# Substitutions in a nanobody against a Bacillales VOC domain-containing protein

The target, a VOC domain-containing protein from Bacillales (possibly one domain of it): MKLAFLYYPVTNLEDSLAFYRNTFGFEEAWREGEHTVALVLPNSDVRMLIEEDEQELSAGGVFLVDSVDAFYKEHKEYMTFVKEPLDIPPGRYAICRDISGNCLRIIDFSKEKATV

The starting binder, a 122-residue nanobody: QVQLQESGGGSVQPGGSLTLSCAASGYTFSKYAMGWFRQAPGKENEGVAAIDSNGKYTTYADSVKGRFTISRDNAKDTVYLRMNSLKPEDTAIYYCASGGIQYGDKIFFSYWGQGTQVTVSS

Predicted starting complex, target first:
Amino acid sequence: MKLAFLYYPVTNLEDSLAFYRNTFGFEEAWREGEHTVALVLPNSDVRMLIEEDEQELSAGGVFLVDSVDAFYKEHKEYMTFVKEPLDIPPGRYAICRDISGNCLRIIDFSKEKATV
Amino acid sequence: QVQLQESGGGSVQPGGSLTLSCAASGYTFSKYAMGWFRQAPGKENEGVAAIDSNGKYTTYADSVKGRFTISRDNAKDTVYLRMNSLKPEDTAIYYCASGGIQYGDKIFFSYWGQGTQVTVSS
């Protein structure tokens, strides 16, 4: 398991972009879809994702695992899954909760087809 | 809703040139990386070229370096692939793609065009 991203749900994407840029100097690195932006963090290769979706869910890490489906099968009987495994462009994605109710976001790169 | 439409495909002789265009609509094109992919008959999809949102960084497959040039015009919401010194092995359907989640040096493209045929034969 490796920390791939930080995830911060936001209410308004453009307002949050302005806030992080103006307050801390975090610049936009890239975008996904209409609702997700990655910010460059100082002194880290880890990007901070801000996203308008999942606004009712806690902030937290996005963790890269070998297989989201295998993780789900191993843990589904005793962990709550807010989102069961679903497709995203790099692979599979799921959200579960820790014992305190914090969101744990899990991804894999199982759809690693040719990139340039 | 994102729409990508390729154009400029056709038939050329070996050593010829073509320029492909991809018109984008339904989103803020200038904020996204773009790429070109190709699929030859009986072969897997292959990444050809990619360009970041502001056009500062480009990457190319080894098989096309020095022959192909990716560029973009953010005022026209269009990405281009200029293909020079074409070879029969460049024959493929060429797809425009818009990304995408990035991790390290990888771009995971989320949106794809319908493709345009390029045929190189004598």
């Amino acid at each position: 398991m490796k920390l791939a991203f930080l995830y911060y749900p936001v209410t308004n994407l453009e307002d949050s972009l302005a806030f992080y840029r103006n307050t801390f100097g975090f610049e936009e690195a890239w975008r996904e879809g209409e609702h997700t932006v990655a910010l460059v963090l100082p002194n880290s290769d880890v990007r901070m994702l801000i996203e308008e979706d999942e606004q009712e869910l806690s902030a937290g890490g996005v963790f890269l695992v070998d297989s989201v489906d295998a993780f789900y099968k191993e843990h589904k009987e005793y962990m709550t899954f807010v989102k069961e495994p679903l497709d995203i462009p790099p692979g599979r994605y799921a959200i579960c909760r820790d014992i305190s109710g914090n969101c744990l976001r899990i991804i894999d790169f199982s759809k690693e087809k040719a990139t340039v | 809703q994102v729409q990508l439409q390729e154009s400029g495909g056709g038939s050329v002789q070996p050593g010829g040139s073509l320029t492909l265009s991809c018109a984008a609509s339904g989103y803020t094109f200038s904020k996204y990386a773009m790429g070109w992919f190709r699929q030859a008959p009986g072969k897997e999809n292959e990444g050809v070229a990619a360009i970041d949102s502001n056009g500062k960084y480009t990457t190319y497959a080894d098989s096309v370096k020095g022959r192909f040039t990716i560029s973009r015009d953010n005022a026209k919401d269009t990405v281009y692939l200029r293909m020079n010194s074409l070879k029969p092995e460049d024959t493929a359907i060429y797809y425009c793609a818009s990304g995408g989640i990035q991790y390290g040096d990888k771009i995971f493209f989320s949106y794809w065009g319908q493709g345009t045929q390029v045929t190189v034969s004598s």

The site includes target strands carrying Ala4, Phe5, Trp30 and Arg31, and loops carrying Glu32, Gly33, Pro90 and Phe109. The binder initially meets it through CDR1 and CDR3. Numbering is sequential along each chain, without an antibody scheme.

All structures and binding outcomes here are computed predictions, not measurements. Each step alters the binder and is compared with the parent sequence, the best design so far.

## Step 1: Gly26Ile and Tyr103Phe

Is the Gly26Ile, Tyr103Phe variant predicted to be the better binder?

Result: No, predicted far worse, with no reliable pose. In the parent, CDR1 Gly26 grazes target Glu34, while CDR3 Tyr103 lies against target Ala4, Phe5, Leu64 and Phe109. Lost glycine flexibility or the missing hydroxyl could be responsible.

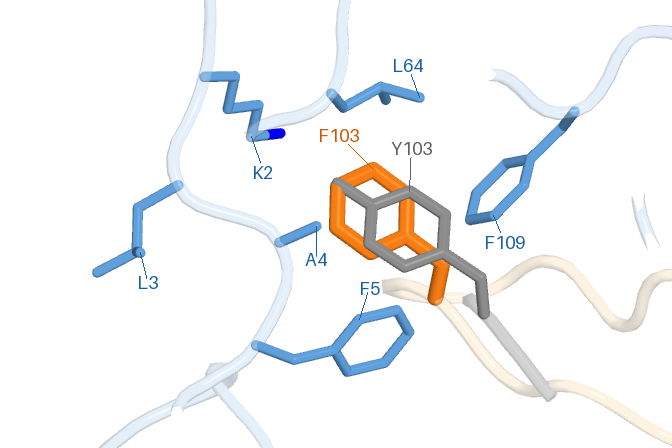
Tyr103Phe near target Ala4, Phe5, Leu64 and Phe109, with the old side chain gray, the new one orange and target residues blue. Here and below, any dashes link polar atoms that lie close in one sampled model; the text counts only contacts that most of the models share.

## Step 2: Gln102Arg

How does Gln102Arg change predicted affinity for the target?

Result: It probably lowers it sharply. Gln102 in CDR3 rests on target Trp30, but the arginine variant finds no convincing placement. Although arginine can stack on tryptophan, its length or charge may fit poorly here.

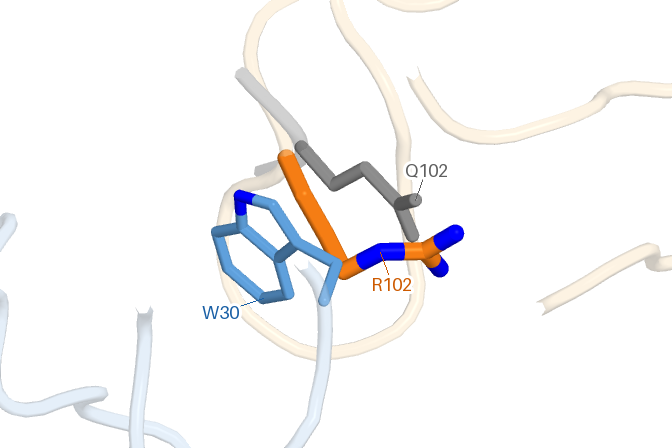
Gln102Arg beside target Trp30.

## Step 3: Ser110Gln

With Ser110Gln, would the modelled binder hold the target more firmly?

Result: No, far less firmly. Ser110 in CDR3 hydrogen-bonds to target Glu32. Glutamine can also donate a hydrogen bond, but no dependable pose emerges, so its longer reach may be unsuitable.

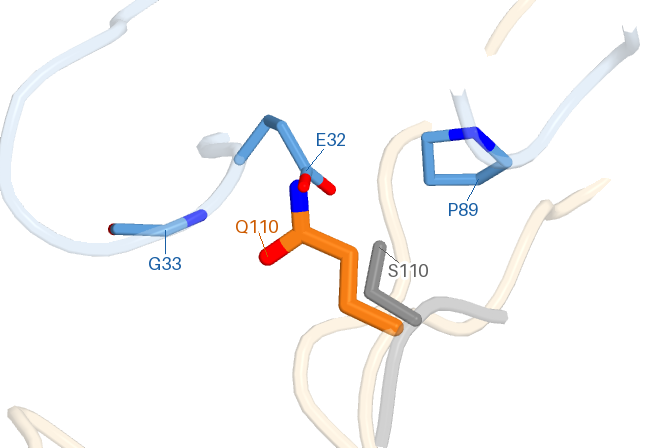
Ser110Gln laid onto the parent's pose, near target Glu32, Gly33 and Pro89.

## Step 4: Ser53Tyr and Ile101Phe

Are Ser53Tyr and Ile101Phe predicted to make a better binder?

Result: Yes, predicted better, and both enter the parent sequence. CDR2 position 53 goes from no steady contact to brushing target Ala29. In CDR3, Phe101 keeps isoleucine's contacts with target Phe5, Trp30, Glu32 and Pro90, including a backbone hydrogen bond to Glu32.

Binder Gly100 gains its own backbone bond to Glu32, while binder Tyr103 and Tyr111 leave target Leu64 and Gly33, respectively. A phenyl ring plausibly suits the aromatic and proline surroundings, but neither substitution is tested alone.

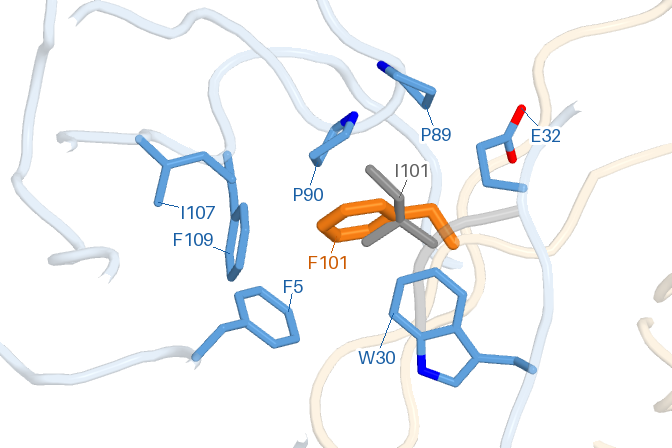
Ile101Phe among target Phe5, Trp30, Glu32 and Pro90.

## Step 5: Ala50Leu and Phe108Leu

How do Ala50Leu and Phe108Leu change expected affinity?

Result: They probably lower it greatly, leaving the pose uncertain. In the parent, CDR2 Ala50 touches target Thr115, and CDR3 Phe108 covers target Pro89, Pro90 and Phe109. Leucine might crowd the first spot or underfill the second.

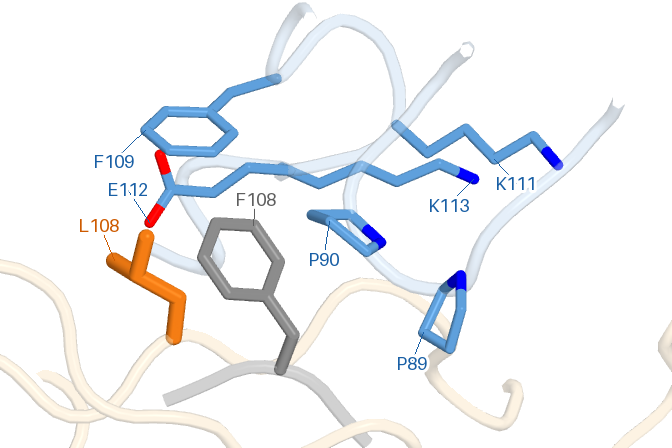
Phe108Leu near target Pro89, Pro90 and Phe109.

## Step 6: Gly99Lys and Asp105His

Would Gly99Lys and Asp105His give a firmer predicted hold?

Result: No, a far weaker one, without a credible pose. These CDR3 positions previously only skim target Glu32 and Val116, respectively. Such slight contacts do not explain the loss, which may involve the loop's own shape.

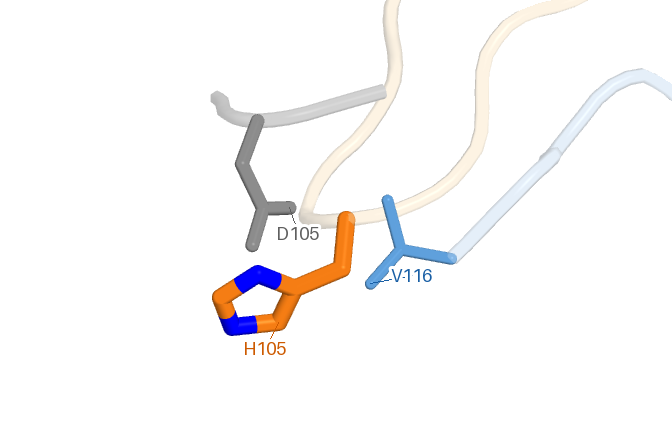
Asp105His laid onto the parent's pose, near target Val116.

## Step 7: Gly100Lys and Ser110Thr

Is the Gly100Lys, Ser110Thr variant predicted to bind better?

Result: No, predicted worse. Lys100 keeps glycine's backbone bond to target Glu32 and adds packing against that residue and Trp30. Thr110 loses serine's bond to Glu32 and only grazes target Pro89. CDR1 also rearranges, with binder Lys31 moving from target Arg31 to Gly33. The lost serine bond may contribute, but the two effects cannot be separated.

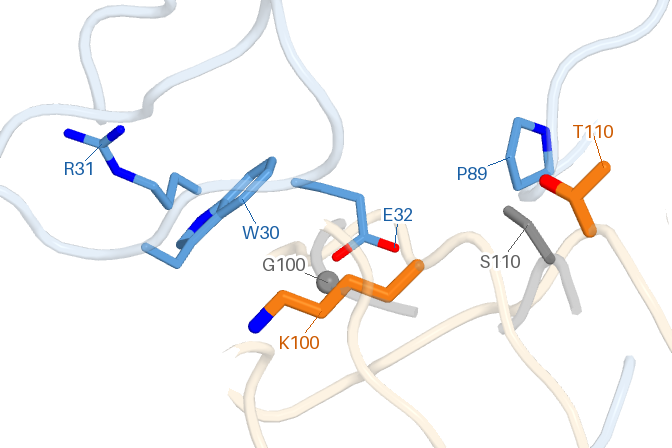
Gly100Lys and Ser110Thr with target Trp30, Arg31, Glu32 and Pro89.

## Step 8: Gln102Lys and Tyr103Leu

What do Gln102Lys and Tyr103Leu do to computed affinity?

Result: They probably reduce it steeply, and no trustworthy pose remains. One puts a positive charge where glutamine meets target Trp30, as in step 2. The other removes the ring lying on target Ala4, Phe5 and Phe109. Either could be costly.

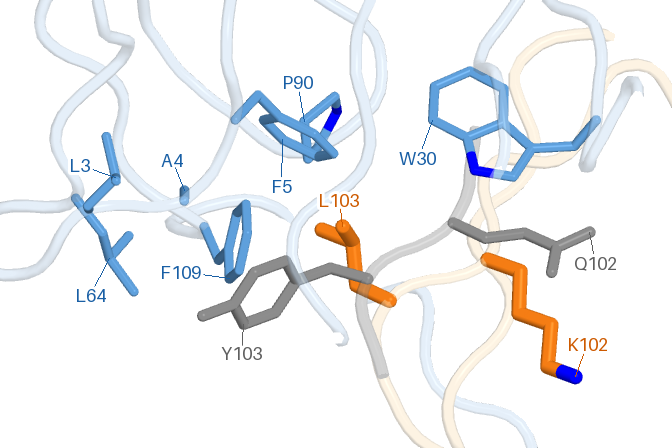
Gln102Lys and Tyr103Leu laid onto the parent's pose, near target Ala4, Phe5, Trp30 and Phe109.

## Step 9: Ser110Tyr

Would Ser110Tyr make the modelled binder hold on more firmly?

Result: No, less firmly. Tyrosine preserves the hydrogen bond to target Glu32 and adds packing against it and Pro89. However, binder Tyr32 loses its contact with Glu32 and its bond to target Gly33, and binder Gly100 loses its bond to Glu32. The added bulk seems to unsettle neighbors, despite new contacts for binder Phe101 and Tyr103.

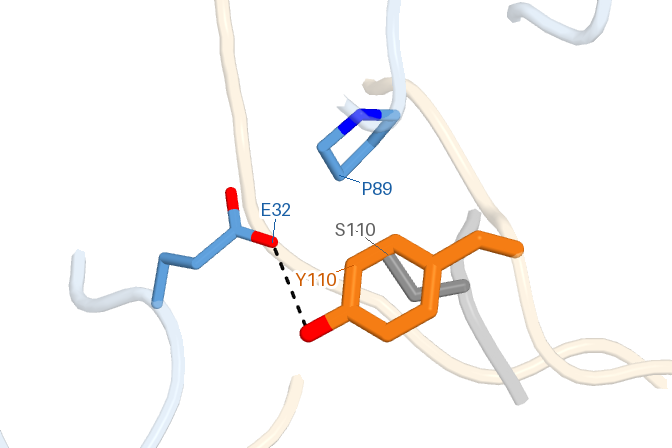
Ser110Tyr beside target Glu32 and Pro89.

## Step 10: Tyr103Ser and Phe108Ile

Is the Tyr103Ser, Phe108Ile variant predicted to be the stronger binder?

Result: No, predicted far weaker, with no settled placement. Both original rings touch target Phe109, with Tyr103 also covering target Ala4 and Phe5, and Phe108 the two prolines. Smaller side chains probably leave this nonpolar surface poorly covered.

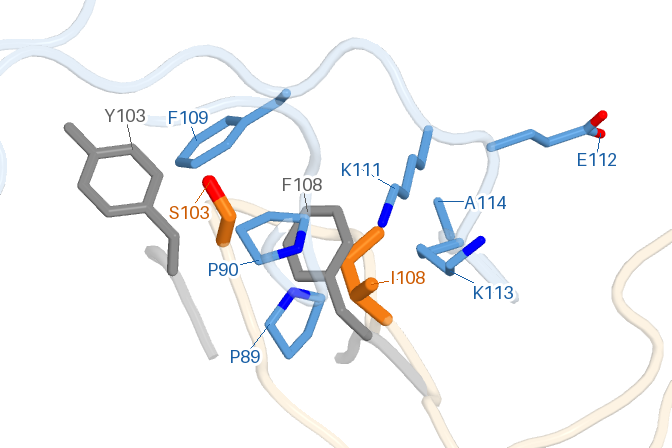
Tyr103Ser and Phe108Ile laid onto the parent's pose, with target Pro89, Pro90 and Phe109.

## Step 11: Gln102Phe and Phe108Tyr

How do Gln102Phe and Phe108Tyr affect predicted affinity?

Result: They probably lower it sharply, and the pose becomes unreliable. A rigid ring replaces glutamine at target Trp30, and a hydroxyl joins the ring facing target Pro89, Pro90 and Phe109. Either may misfit, so aromatic character alone seems insufficient.

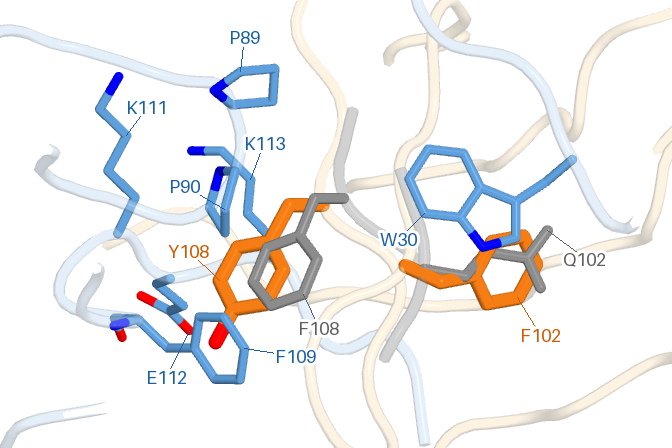
Gln102Phe and Phe108Tyr laid onto the parent's pose, near target Trp30, Pro89, Pro90 and Phe109.

## Step 12: Gly100Val and Phe109Tyr

With Gly100Val and Phe109Tyr, would the predicted grip be firmer?

Result: No, far looser, with no convincing pose. In the parent, Gly100 bonds through its backbone to target Glu32, and the binder's Phe109 in CDR3 brushes target Thr115. Branched valine may restrict the loop, though the new hydroxyl could also matter.

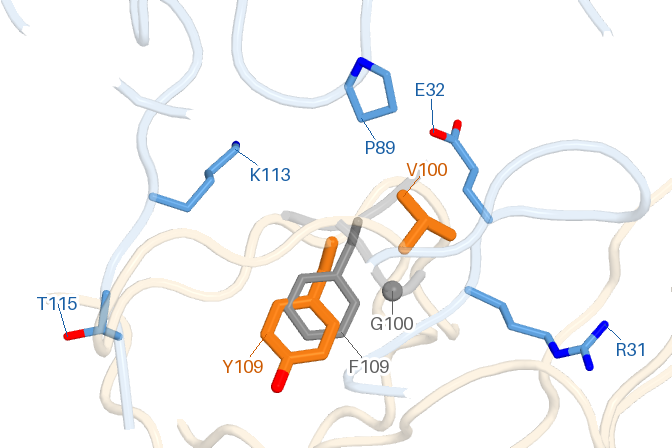
Gly100Val and Phe109Tyr with target Arg31, Glu32 and Thr115.

## Step 13: Phe108Met

Is the Phe108Met variant predicted to be the better binder?

Result: No, predicted far worse, and its placement is uncertain. Methionine is hydrophobic but flexible, lacking the flat face that phenylalanine presents to target Pro89, Pro90 and Phe109. This lone substitution suggests that the ring's shape matters.

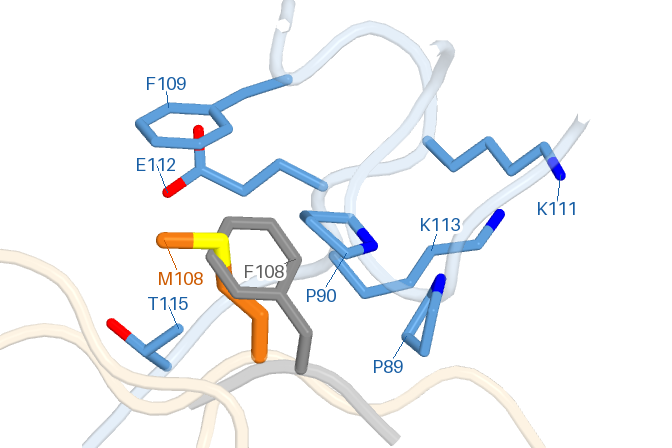
Phe108Met near target Pro89, Pro90 and Phe109.

## Step 14: Lys31Tyr

How does Lys31Tyr change expected affinity for the target?

Result: It probably raises it greatly, and Tyr31 joins the parent sequence. The CDR1 lysine sits against target Arg31, bringing two positive charges together. Tyrosine keeps that packing, extends it to target Gly33 and Glu34, and makes a backbone-to-backbone hydrogen bond with Gly33.

Binder Tyr53 now hydrogen-bonds to target Glu28 and lies against Trp30 and Arg31. Relief of charge repulsion and this broader contact plausibly outweigh binder Tyr32 losing its bond to Gly33 and binder Phe101 leaving target Glu32.

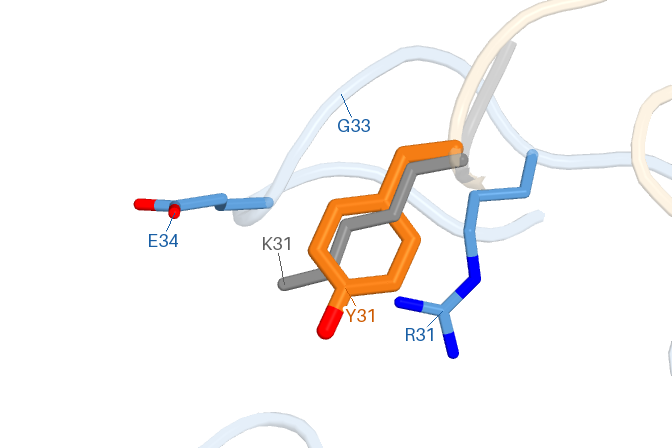
Lys31Tyr near target Arg31, Gly33 and Glu34, with the old binder laid onto the new pose.

## Step 15: Tyr103Trp

Would Tyr103Trp give the modelled binder a firmer hold?

Result: No, about as firm as before, so Tyr103 stays. Tryptophan retains target Ala4, Phe5 and Phe109 and also reaches Lys2. Meanwhile, binder Gln102 loses a backbone bond to target Trp30, and binder Trp112 leaves target Ala114. The larger ring appears tolerated without net benefit.

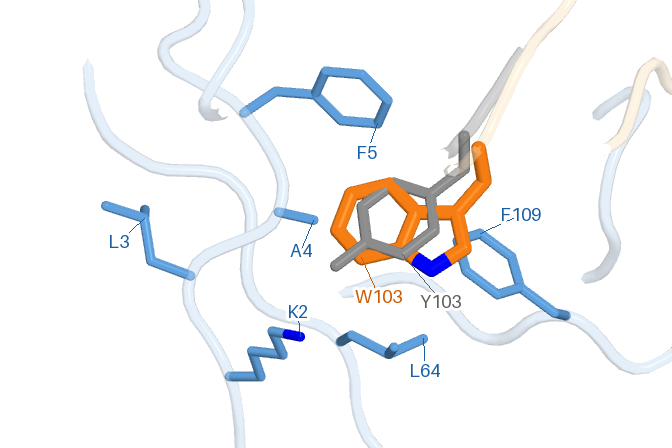
Tyr103Trp near target Lys2, Ala4, Phe5 and Phe109.

## Step 16: Lys106Tyr

Is the Lys106Tyr variant predicted to bind better?

Result: No, predicted worse. Lys106 in CDR3 forms a salt bridge with target Glu112 and touches Thr115. Tyrosine keeps Thr115 and adds target Lys113, but cannot supply the charge. Nearby CDR3 residues gain contacts with the target's C-terminal tail, while binder Phe37 loses its own and binder Gln102 loses its bond to target Trp30. The missing salt bridge is a likely contributor.

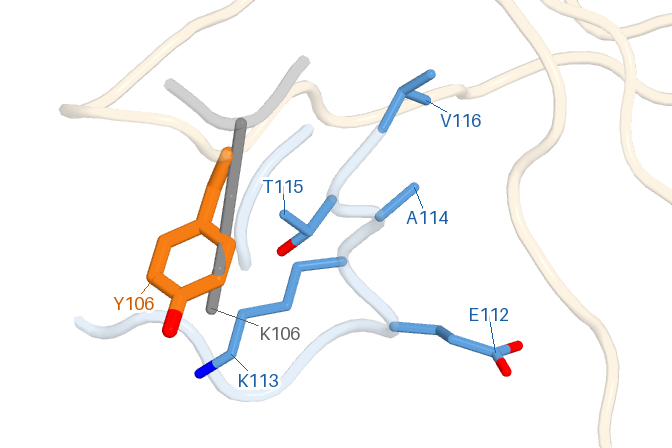
Lys106Tyr beside target Glu112, Lys113 and Thr115.

## Step 17: Tyr103Ile

What does Tyr103Ile do to predicted affinity?

Result: It probably lowers it steeply, leaving no dependable pose. Branched isoleucine presumably cannot cover target Ala4, Phe5 and Phe109 as tyrosine or tryptophan does. A broad ring seems necessary, and step 1 leaves open whether it also needs a polar group.

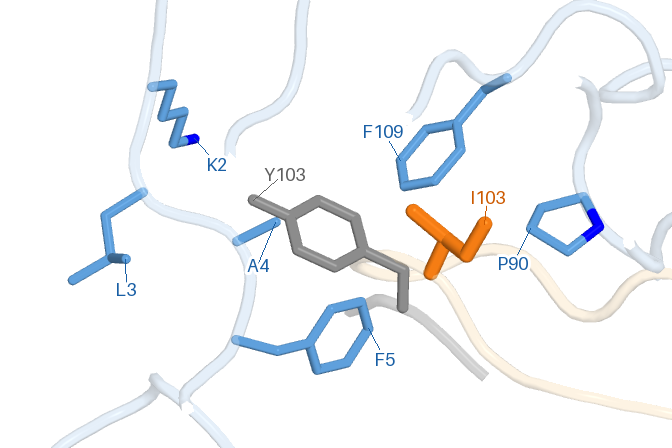
Tyr103Ile laid onto the parent's pose, near target Ala4, Phe5 and Phe109.

## Step 18: Gly100Asn and Ile107Tyr

With Gly100Asn and Ile107Tyr, would the predicted hold be firmer?

Result: No, far weaker. Asn100 trades glycine's bond to target Glu32 for one to the Arg31 backbone and packs against both. In CDR3, Tyr107 loses isoleucine's backbone pairing with target Val116 and only skims the tail. Binder Tyr31 also loses its bond to target Gly33. Disrupted backbone bonding may explain the drop, though neither substitution is isolated.

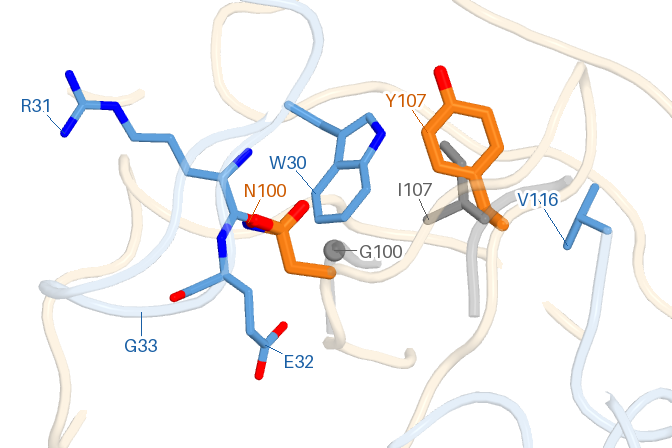
Gly100Asn and Ile107Tyr with target Arg31, Glu32, Gly33 and Val116.

## The resulting design

The best design overall carries Lys31Tyr, Ser53Tyr and Ile101Phe: QVQLQESGGGSVQPGGSLTLSCAASGYTFSYYAMGWFRQAPGKENEGVAAIDYNGKYTTYADSVKGRFTISRDNAKDTVYLRMNSLKPEDTAIYYCASGGFQYGDKIFFSYWGQGTQVTVSS

It is predicted to bind far better than the starting nanobody, with moderate confidence in the modelled interface.

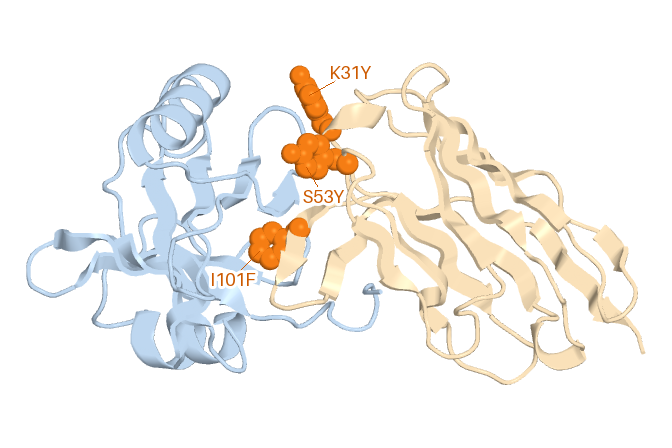
The final complex, with the target pale blue, the binder pale orange and side chains that differ from the start as orange spheres.

## What does this target want from a binder?

The predictions favor aromatic rings on the target's nonpolar surface: binder Phe101 against Phe5, Trp30 and Pro90, tyrosine or tryptophan at binder position 103 against Ala4, Phe5 and Phe109, and binder Phe108 against Pro90 and Phe109. Around target Arg31, they favor uncharged binder Tyr31, with binder Tyr53 reaching target Glu28.

They also favor keeping binder Gln102 on target Trp30, binder Lys106 opposite target Glu112, and small residues at binder positions 100 and 110, although Gly100 is only ever changed alongside another residue. The target's tail pairs with the backbone of binder Ile107 and Phe109, supported by framework Phe37 and Trp112.

The predictions argue against lysine at binder position 31, non-aromatic replacements at 103 or 108, arginine at 102, and added bulk that gains local contacts at the cost of neighboring hydrogen bonds.